Design review: a minibinder against protein C10-like

The target is a C10-like protein from Protostomia, possibly a single domain of it. The binding site is a largely hydrophobic surface formed by several helices and a proline-rich loop, with charged residues around its edge.

Target sequence: MAAVLEDKEFTAEKAKVILEEILAAFNLPDNINRLDEARDNAGNDMLKHMQLVFPVATQIEIEVIQNYGFPSNGEGLIQFAQMVRTLEQNHQEIERLNAELRTYFIPPMVPPSPPQNSSG

Starting binder, 65 residues in two helices: SSEEEREYYRRYFEEEIRRAREYIEELERRSEENSEKSREEVKLLRLFLRELKDYFREFMEALEQ

Here is the predicted structure of the unmutated complex.
Amino acid sequence: MAAVLEDKEFTAEKAKVILEEILAAFNLPDNINRLDEARDNAGNDMLKHMQLVFPVATQIEIEVIQNYGFPSNGEGLIQFAQMVRTLEQNHQEIERLNAELRTYFIPPMVPPSPPQNSSG
Amino acid sequence: SSEEEREYYRRYFEEEIRRAREYIEELERRSEENSEKSREEVKLLRLFLRELKDYFREFMEALEQ
């Protein structure tokens, strides 16, 4: 029997290990290059980020979590995300790691050009 | 002021969230006719939208510091 039968005991310590491995995978050179190319192509356009960056980021995450018994598709990512969301409510380190992970899926912040604040 | 800056970013992110939601809803209508794989994509995009809302909240909280 595989270790997947132990998923009823998805602990904060296990979530931390998996989140750290996902973050490490995002920092592999091949993945950095793929993400940077997708981000450059998407620019400051939310819809292009959803079309170009999001598939790359989800694929990287799925490839990691499948080693921990999650389905090797979008359902696995949804299951993992739901479990992490539950844990982060009571585990500040899980919340910090998950927040860092979100930065790989979210487009860059809006460029500035705001109202004139130089007078102050 | 910092309040004007907060309102500027609030409006910006609210517009981006609205555009993303409308895109997801359009894909959802098409996915009901296409495949189970397309439905999984819509579910993943809804997760993305939830993560975007969380990022926006954290960004606004950081501006108060």
């Amino acid at each position: 029997m595989a270790a997947v039968l132990e998923d009823k005991e998805f602990t904060a310590e296990k979530a931390k290990v998996i989140l750290e491995e996902i973050l490490a995978a995002f920092n592999l050179p091949d993945n950095i290059n793929r993400l940077d190319e997708a981000r450059d192509n998407a620019g400051n356009d939310m819809l292009k980020h959803m079309q170009l960056v999001f598939p790359v980021a989800t694929q990287i995450e799925i490839e990691v979590i499948q080693n921990y018994g999650f389905p090797s598709n979008g359902e696995g990512l949804i299951q993992f995300a739901q479990m992490v969301r539950t844990l982060e409510q009571n585990h500040q380190e899980i919340e910090r790691l998950n927040a860092e992970l979100r930065t790989y899926f979210i487009p860059p912040m809006v460029p500035p050009s705001p109202p004139q604040n130089s007078s102050g | 002021s910092s309040e004007e800056e907060r309102e500027y970013y609030r409006r910006y992110f609210e517009e981006e969230i609205r555009r993303a939601r409308e895109y997801i809803e359009e894909l959802e209508r098409r996915s009901e006719e296409n495949s189970e794989k397309s439905r999984e994509e819509v579910k993943l995009l809804r997760l993305f939208l939830r993560e975007l809302k969380d990022y926006f909240r954290e960004f606004m909280e950081a501006l108060e510091q």

All structures here are computer models, and each effect on binding is predicted from them rather than measured. Each variant is compared with the parent sequence, meaning the best design so far. Residues belong to the binder unless identified as the target's.

The first variant puts valine in place of Leu47, a second-helix residue that grazes target Leu77. This binder should bind about as avidly as the parent sequence, which is retained. Val47 has no lasting contact, and Arg19 loses its salt bridge to target Asp45. The leucine seems to contribute little in this setting.

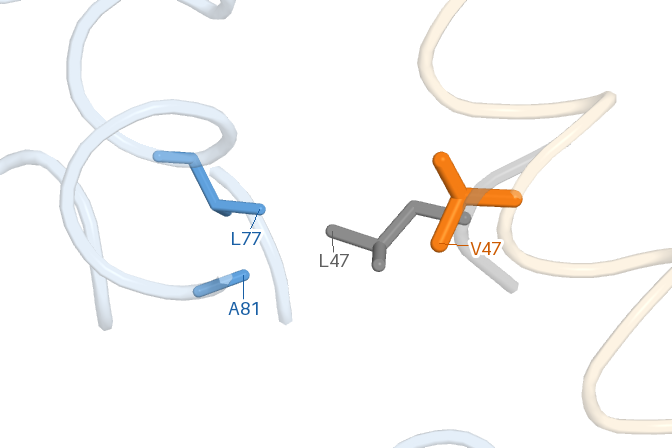
Valine in place of Leu47 near target Leu77 and Ala81, with the old side chain gray, the new one orange and target residues blue. The close-ups each come from a single predicted structure, whose polar contacts are dashed; the description keeps to bonds found in a majority of the models.

Aspartate in place of Glu51 shortens a second-helix side chain that lies against target Arg102 and forms a salt bridge with it. Predicted binding is essentially unchanged, and the swap is set aside. Asp51 still touches the arginine but loses the bridge, suggesting that this charge pair is dispensable.

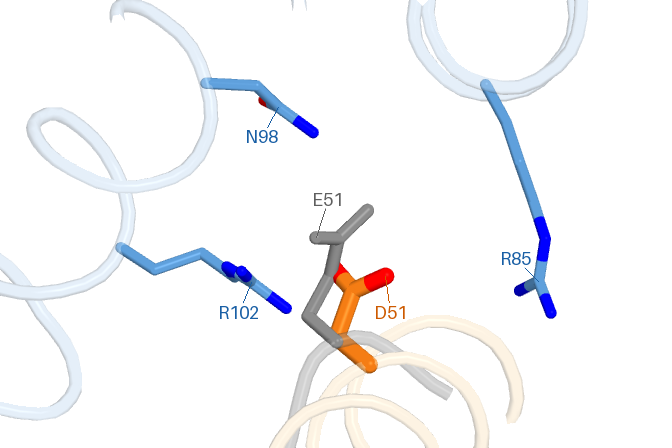
Aspartate in place of Glu51, with target Arg85, Asn98 and Arg102.

Next door, alanine in place of Leu52 trims a side chain that rests on target Met46. In the model, this binder appears to outbind the parent sequence, and it becomes the new parent. Ala52 only brushes target Met46 and Ile106, while Tyr55 gains contact with target Pro108. The smaller residue may let the helix settle better against the loop.

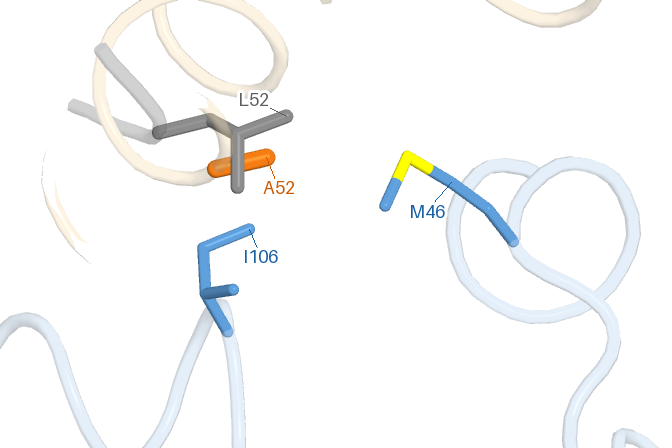
Alanine in place of Leu52, with target Met46 and Ile106.

Two second-helix swaps come together: asparagine in place of Glu51, which contacts target Arg102 and Ile106, and tyrosine in place of Phe56, which touches target Met46 and Met109. The variant is expected to bind about as well as the parent sequence and is not kept. Asn51 retains only target Ile106, Tyr56 finds no steady partner, and Tyr55 leaves target Pro108. The contacts do not explain why these losses cost so little.

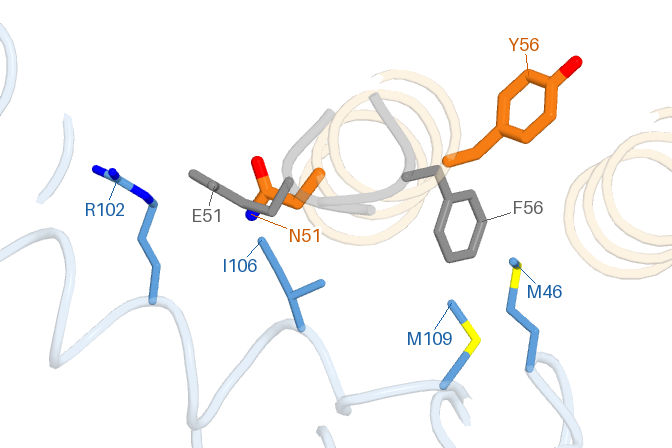
Asparagine in place of Glu51 and tyrosine in place of Phe56, with target Met46, Arg102, Ile106 and Met109.

Glutamine in place of Leu45 adds a polar group where the second helix meets target Met50 and Phe54. Computed binding stays about level, so the leucine remains. Gln45 keeps both contacts and hydrogen-bonds to the backbone of target Met50, which may offset the cost of burying its amide.

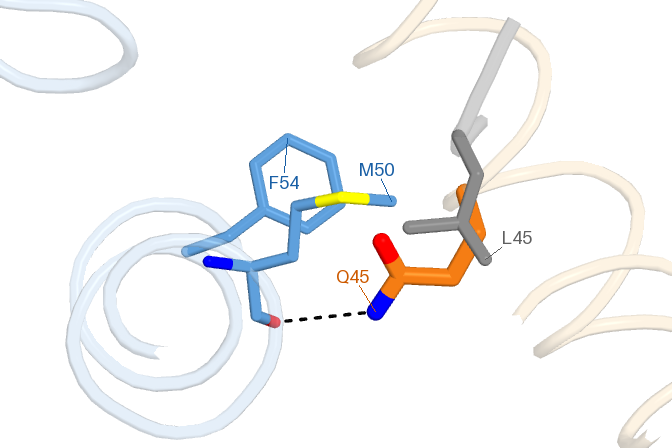
Glutamine in place of Leu45, with target Met50 and Phe54.

On the first helix, asparagine in place of Tyr9 is paired with glutamate in place of Ile17. The tyrosine lies against target Pro111 and Pro114, the isoleucine against target Met46. The binder is predicted to underperform the parent sequence, and both swaps are dropped. No reliable bound arrangement emerges. Losing a ring against proline or placing a charge beside methionine could each be responsible.

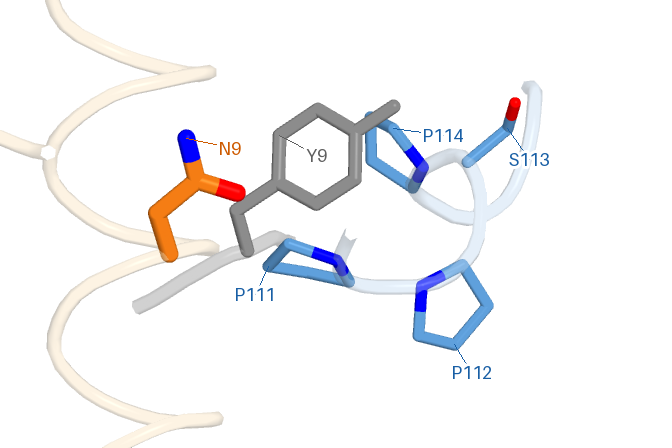
Asparagine in place of Tyr9, with target Pro111, Pro112, Ser113 and Pro114.

Methionine in place of Arg50 removes a second-helix positive charge close to target Arg85. Predicted affinity is about that of the parent sequence, which stands. Met50 makes no consistent contact. The repulsion it relieves is probably mild, as is common for charges exposed to water.

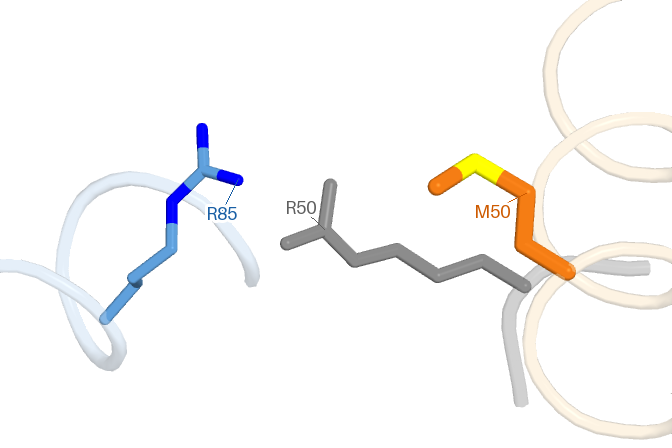
Methionine in place of Arg50, with target Arg85.

Glutamine in place of Leu47 changes a residue that now lightly touches target Leu77 and Ala81. Modelled binding weakens, and the swap is discarded. Gln47 skims those residues and target Ile78, while Tyr55 loses target Pro108. Since valine is tolerated here, the likely problem is a polar amide beside a hydrophobic patch.

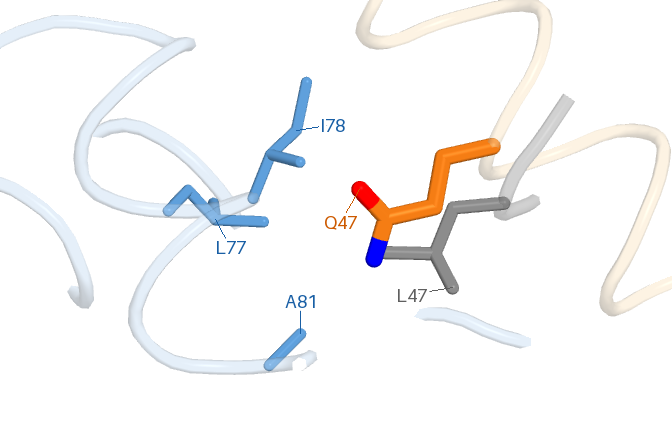
Glutamine in place of Leu47, with target Leu77, Ile78 and Ala81.

The next variant has glutamine in place of Tyr23 and leucine in place of Phe48. From the first helix, Tyr23 covers target Leu47, Met50 and Gln51; from the second, Phe48 sits among target Met46, Met50, Phe54 and Ile106. The binder is predicted to fall far short of the parent sequence and is rejected. It cannot be placed on the target with confidence. Removing both rings probably hollows out the central packing, though neither swap is tested alone.

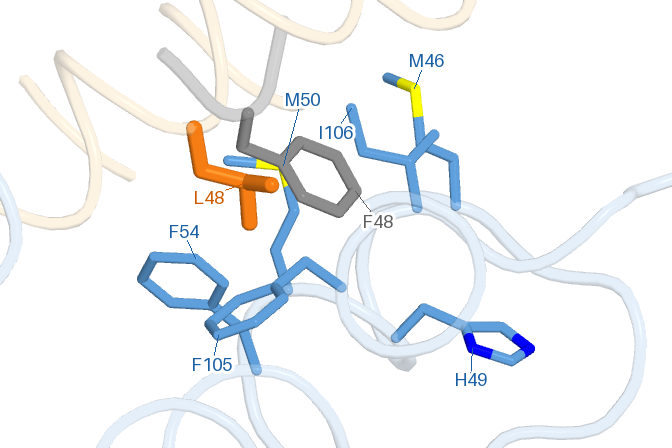
Leucine in place of Phe48, with target Met46, His49, Met50, Phe54, Phe105 and Ile106.

Isoleucine in place of Glu51 replaces the residue that pairs with target Arg102 and touches target Ile106. This binder should bind about as tightly as the parent sequence, so glutamate stays. Ile51 leans on the arginine, and Tyr55 loses target Pro108. Nonpolar contact may serve about as well as the salt bridge.

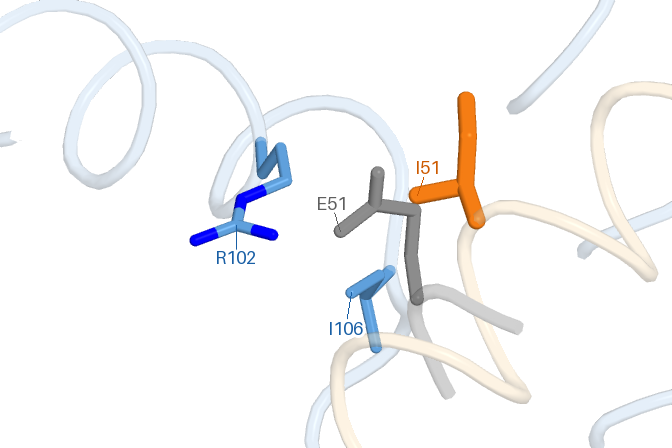
Isoleucine in place of Glu51, with target Arg102 and Ile106.

Leucine in place of Glu16 alters a first-helix residue that sits near the like charge of target Asp45, touches target Met46 and hydrogen-bonds to that methionine's backbone. Predicted binding is weaker, and the parent sequence is kept. The model gives no dependable complex. Leucine's side chain cannot form the hydrogen bond, which plausibly matters more than the repulsion.

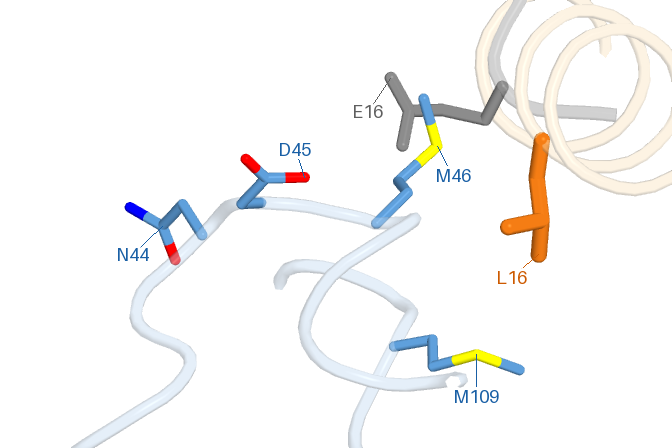
Leucine in place of Glu16, with target Asn44, Asp45, Met46 and Met109.

Methionine in place of Glu51 comes with leucine in place of Ala52. The glutamate bridges to target Arg102, and the alanine just reaches target Met46 and Ile106. In the model, the binder appears to match the parent sequence, and neither swap is adopted. Met51 lies on target Arg102 and Phe105, Leu52 on target Met46 and Ile106. Glu58 takes over the salt bridge, while Glu16 loses its hydrogen bond. The new contacts may compensate for restoring the bulkier leucine.

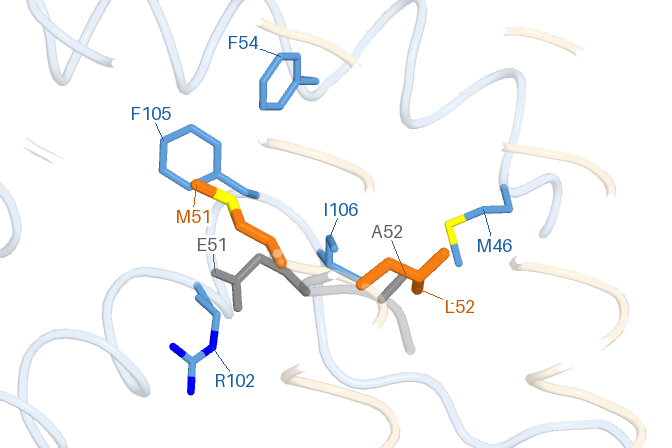
Methionine in place of Glu51 and leucine in place of Ala52, with target Met46, Phe54, Arg102, Phe105 and Ile106.

Another first-helix variant has leucine in place of Tyr8 and methionine in place of Tyr23. Tyr8 runs along target Pro112, Ser113 and Pro114, hydrogen-bonding to the backbone of the first; Tyr23 covers target Leu47, Met50 and Gln51. This binder should bind far more avidly than the parent sequence, and both swaps carry forward. Met23 keeps the same partners, while Leu8 has no stable contact. Tyr9 gains target Met109, Val110 and Pro112, as Tyr12 and Phe13 give up proline contacts. A different fit against the loop may underlie the gain.

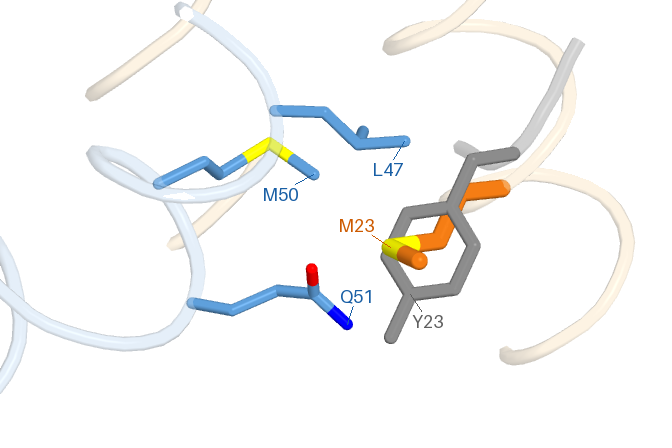
Methionine in place of Tyr23, with target Leu47, Met50 and Gln51.

Proline in place of Arg19 is combined with phenylalanine in place of Leu44. The first-helix arginine pairs with target Asp45, and the second-helix leucine nestles against target Gly74, Leu77 and Ile78. Computed binding is much weaker, so the parent sequence stands. No trustworthy complex results. Proline could disrupt the helix and phenylalanine could crowd its site, but their effects cannot be separated.

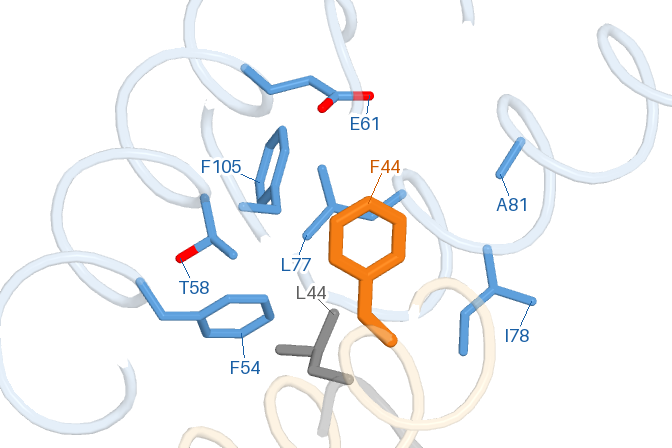
Phenylalanine in place of Leu44, with target residues including Phe54, Leu77, Ile78 and Ala81.

Tyrosine in place of Met23 restores the original residue over target Leu47, Met50 and Gln51. The binder is predicted to outbind the parent sequence and replaces it. Tyr23 has the same partners, perhaps covering them better with its rigid ring; Ile17 gains target Met46 and Phe56 gains target Met109. This reversal isolates Leu8 as the source of the earlier large gain.

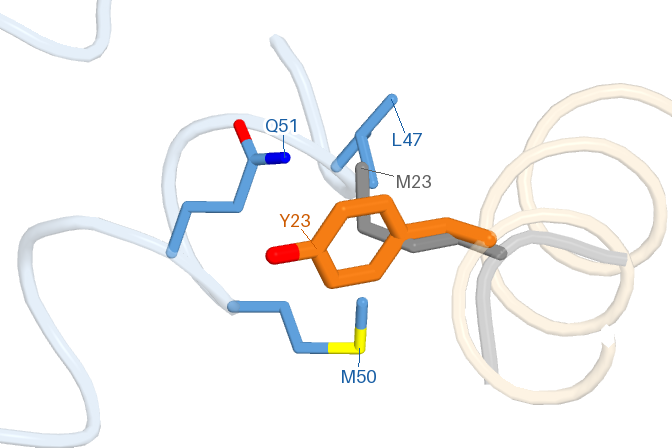
Tyrosine in place of Met23, with target Leu47, Met50 and Gln51.

Glutamine in place of Leu27 changes a first-helix residue with no regular target contact. The variant is expected to bind far less avidly than the parent sequence and is dropped. Gln27 also stays off the target, and Phe56 loses target Met109. The contacts hardly explain so large an effect; the leucine may help hold the binder's helices together.

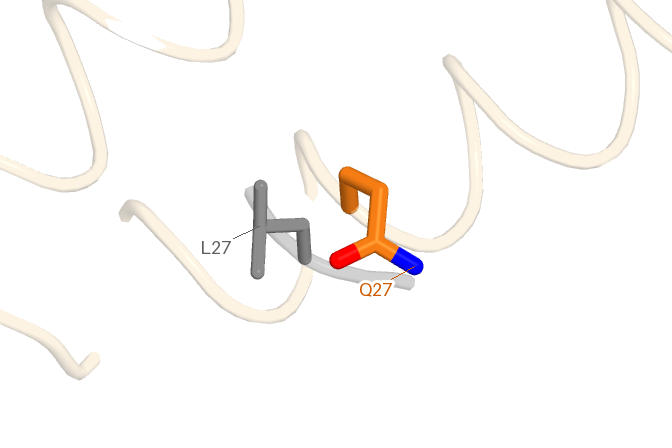
Glutamine in place of Leu27, with no target residue near enough to draw.

Valine in place of Leu47 returns alongside isoleucine in place of Phe56. Leu47 now rests against target Phe54 and Ala81, and Phe56 against target Met109. Predicted binding weakens sharply, and neither swap is kept. The binder's placement is uncertain. The earlier tolerance of valine casts suspicion on Ile56, but Leu47 is more engaged in this parent, and two beta-branched residues may also destabilize the helix.

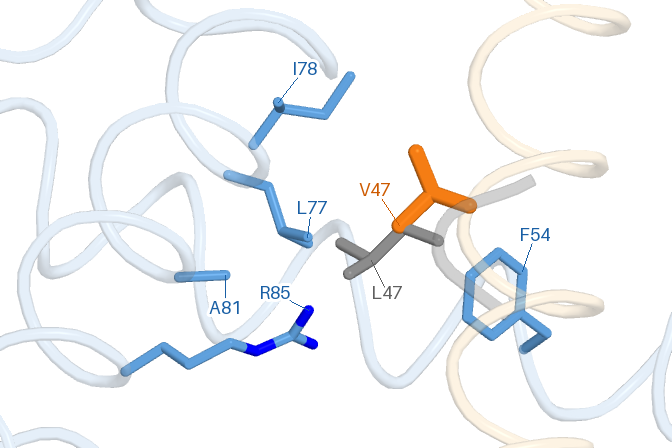
Valine in place of Leu47, with target Phe54, Leu77, Ile78, Ala81 and Arg85.

Lysine in place of Tyr12 is paired with leucine in place of Glu40. On the first helix, Tyr12 touches target Met109 and Val110; on the second, Glu40 hydrogen-bonds to the backbone of target Gly74, close to target Glu75. The modelled binder appears to outbind the parent sequence, and both swaps are adopted. Leu40 lies against target Gly74 and Glu75, while Lys12 grazes target Asn44 and Met109. Leu8 gains target Pro112 and Tyr55 gains target Pro108. Relief of charge repulsion and a better loop fit may both contribute.

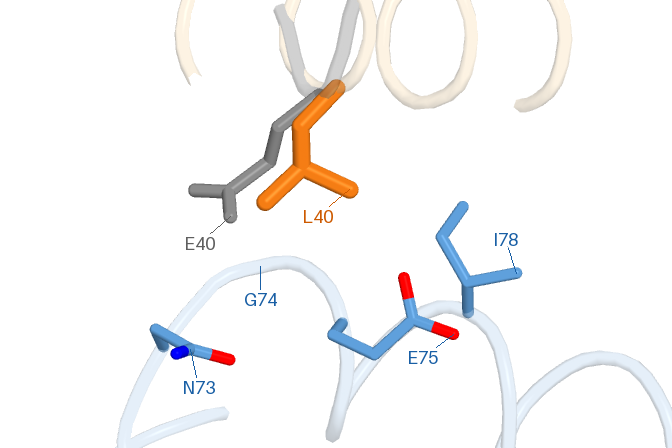
Leucine in place of Glu40, with target Asn73, Gly74, Glu75 and Ile78.

Serine in place of Arg19 and glutamine in place of Leu44 revisit the salt bridge to target Asp45 and the contacts with target Gly74, Leu77 and Ile78. This binder should bind far less avidly than the parent sequence, which is retained. Ser19 loses the bridge and only brushes target Leu47; Gln44 keeps the leucine's neighbors. The missing charge pair, a buried amide or both could account for the drop.

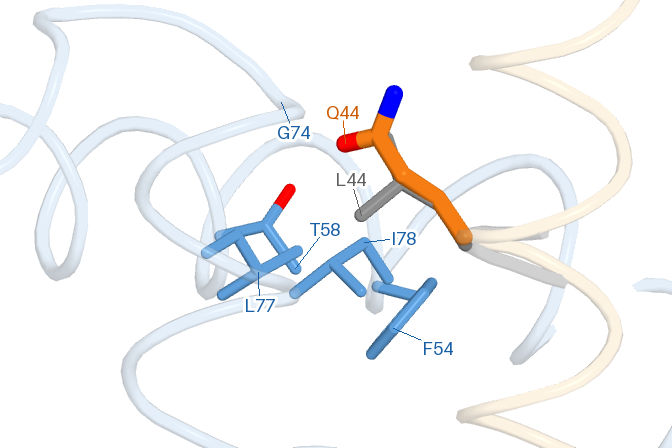
Glutamine in place of Leu44, with target Phe54, Thr58, Gly74, Leu77 and Ile78.

The best design has leucine in place of Tyr8, lysine in place of Tyr12, leucine in place of Glu40 and alanine in place of Leu52. It is predicted to bind far better than the start, with a confidently modelled interface.

Final sequence: SSEEERELYRRKFEEEIRRAREYIEELERRSEENSEKSRLEVKLLRLFLREAKDYFREFMEALEQ

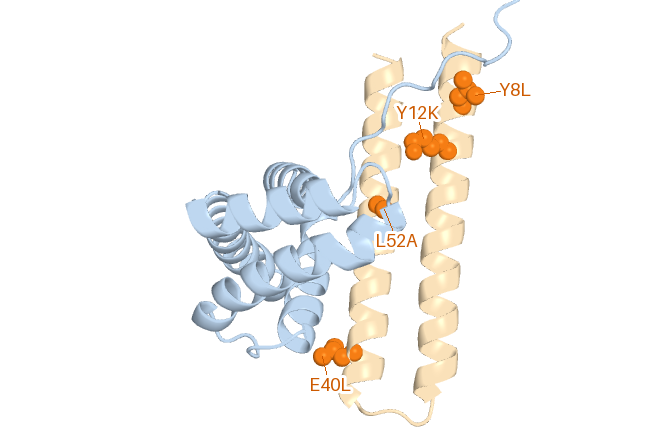
The final complex, with the target pale blue, the binder pale orange and side chains that differ from the start as orange spheres.

The predictions favor a hydrophobic center over target Met46, Met50 and Phe54, with aromatic rings at binder positions 23 and 48, flanked by leucines at 44 and 47. Along the target's proline-rich loop, Tyr9, Tyr55 and Phe56 supply the packing, while position 8 does better with leucine than tyrosine. Position 52 favors a small side chain, and position 16 a glutamate that can hydrogen-bond to the target backbone. Lys12 and Leu40 are favored as a pair. The case for keeping Tyr9, Ile17, Arg19, Leu44, Phe48 and Phe56 rests on contacts and paired swaps, so their individual weight is uncertain.

Positions 50 and 51 look permissive, and 45 accepts glutamine. The predictions argue against glutamine at 27 or 47, leucine at 16 and removing both central rings. Less directly, they warn against proline within the first helix and a bulkier or polar residue at 44.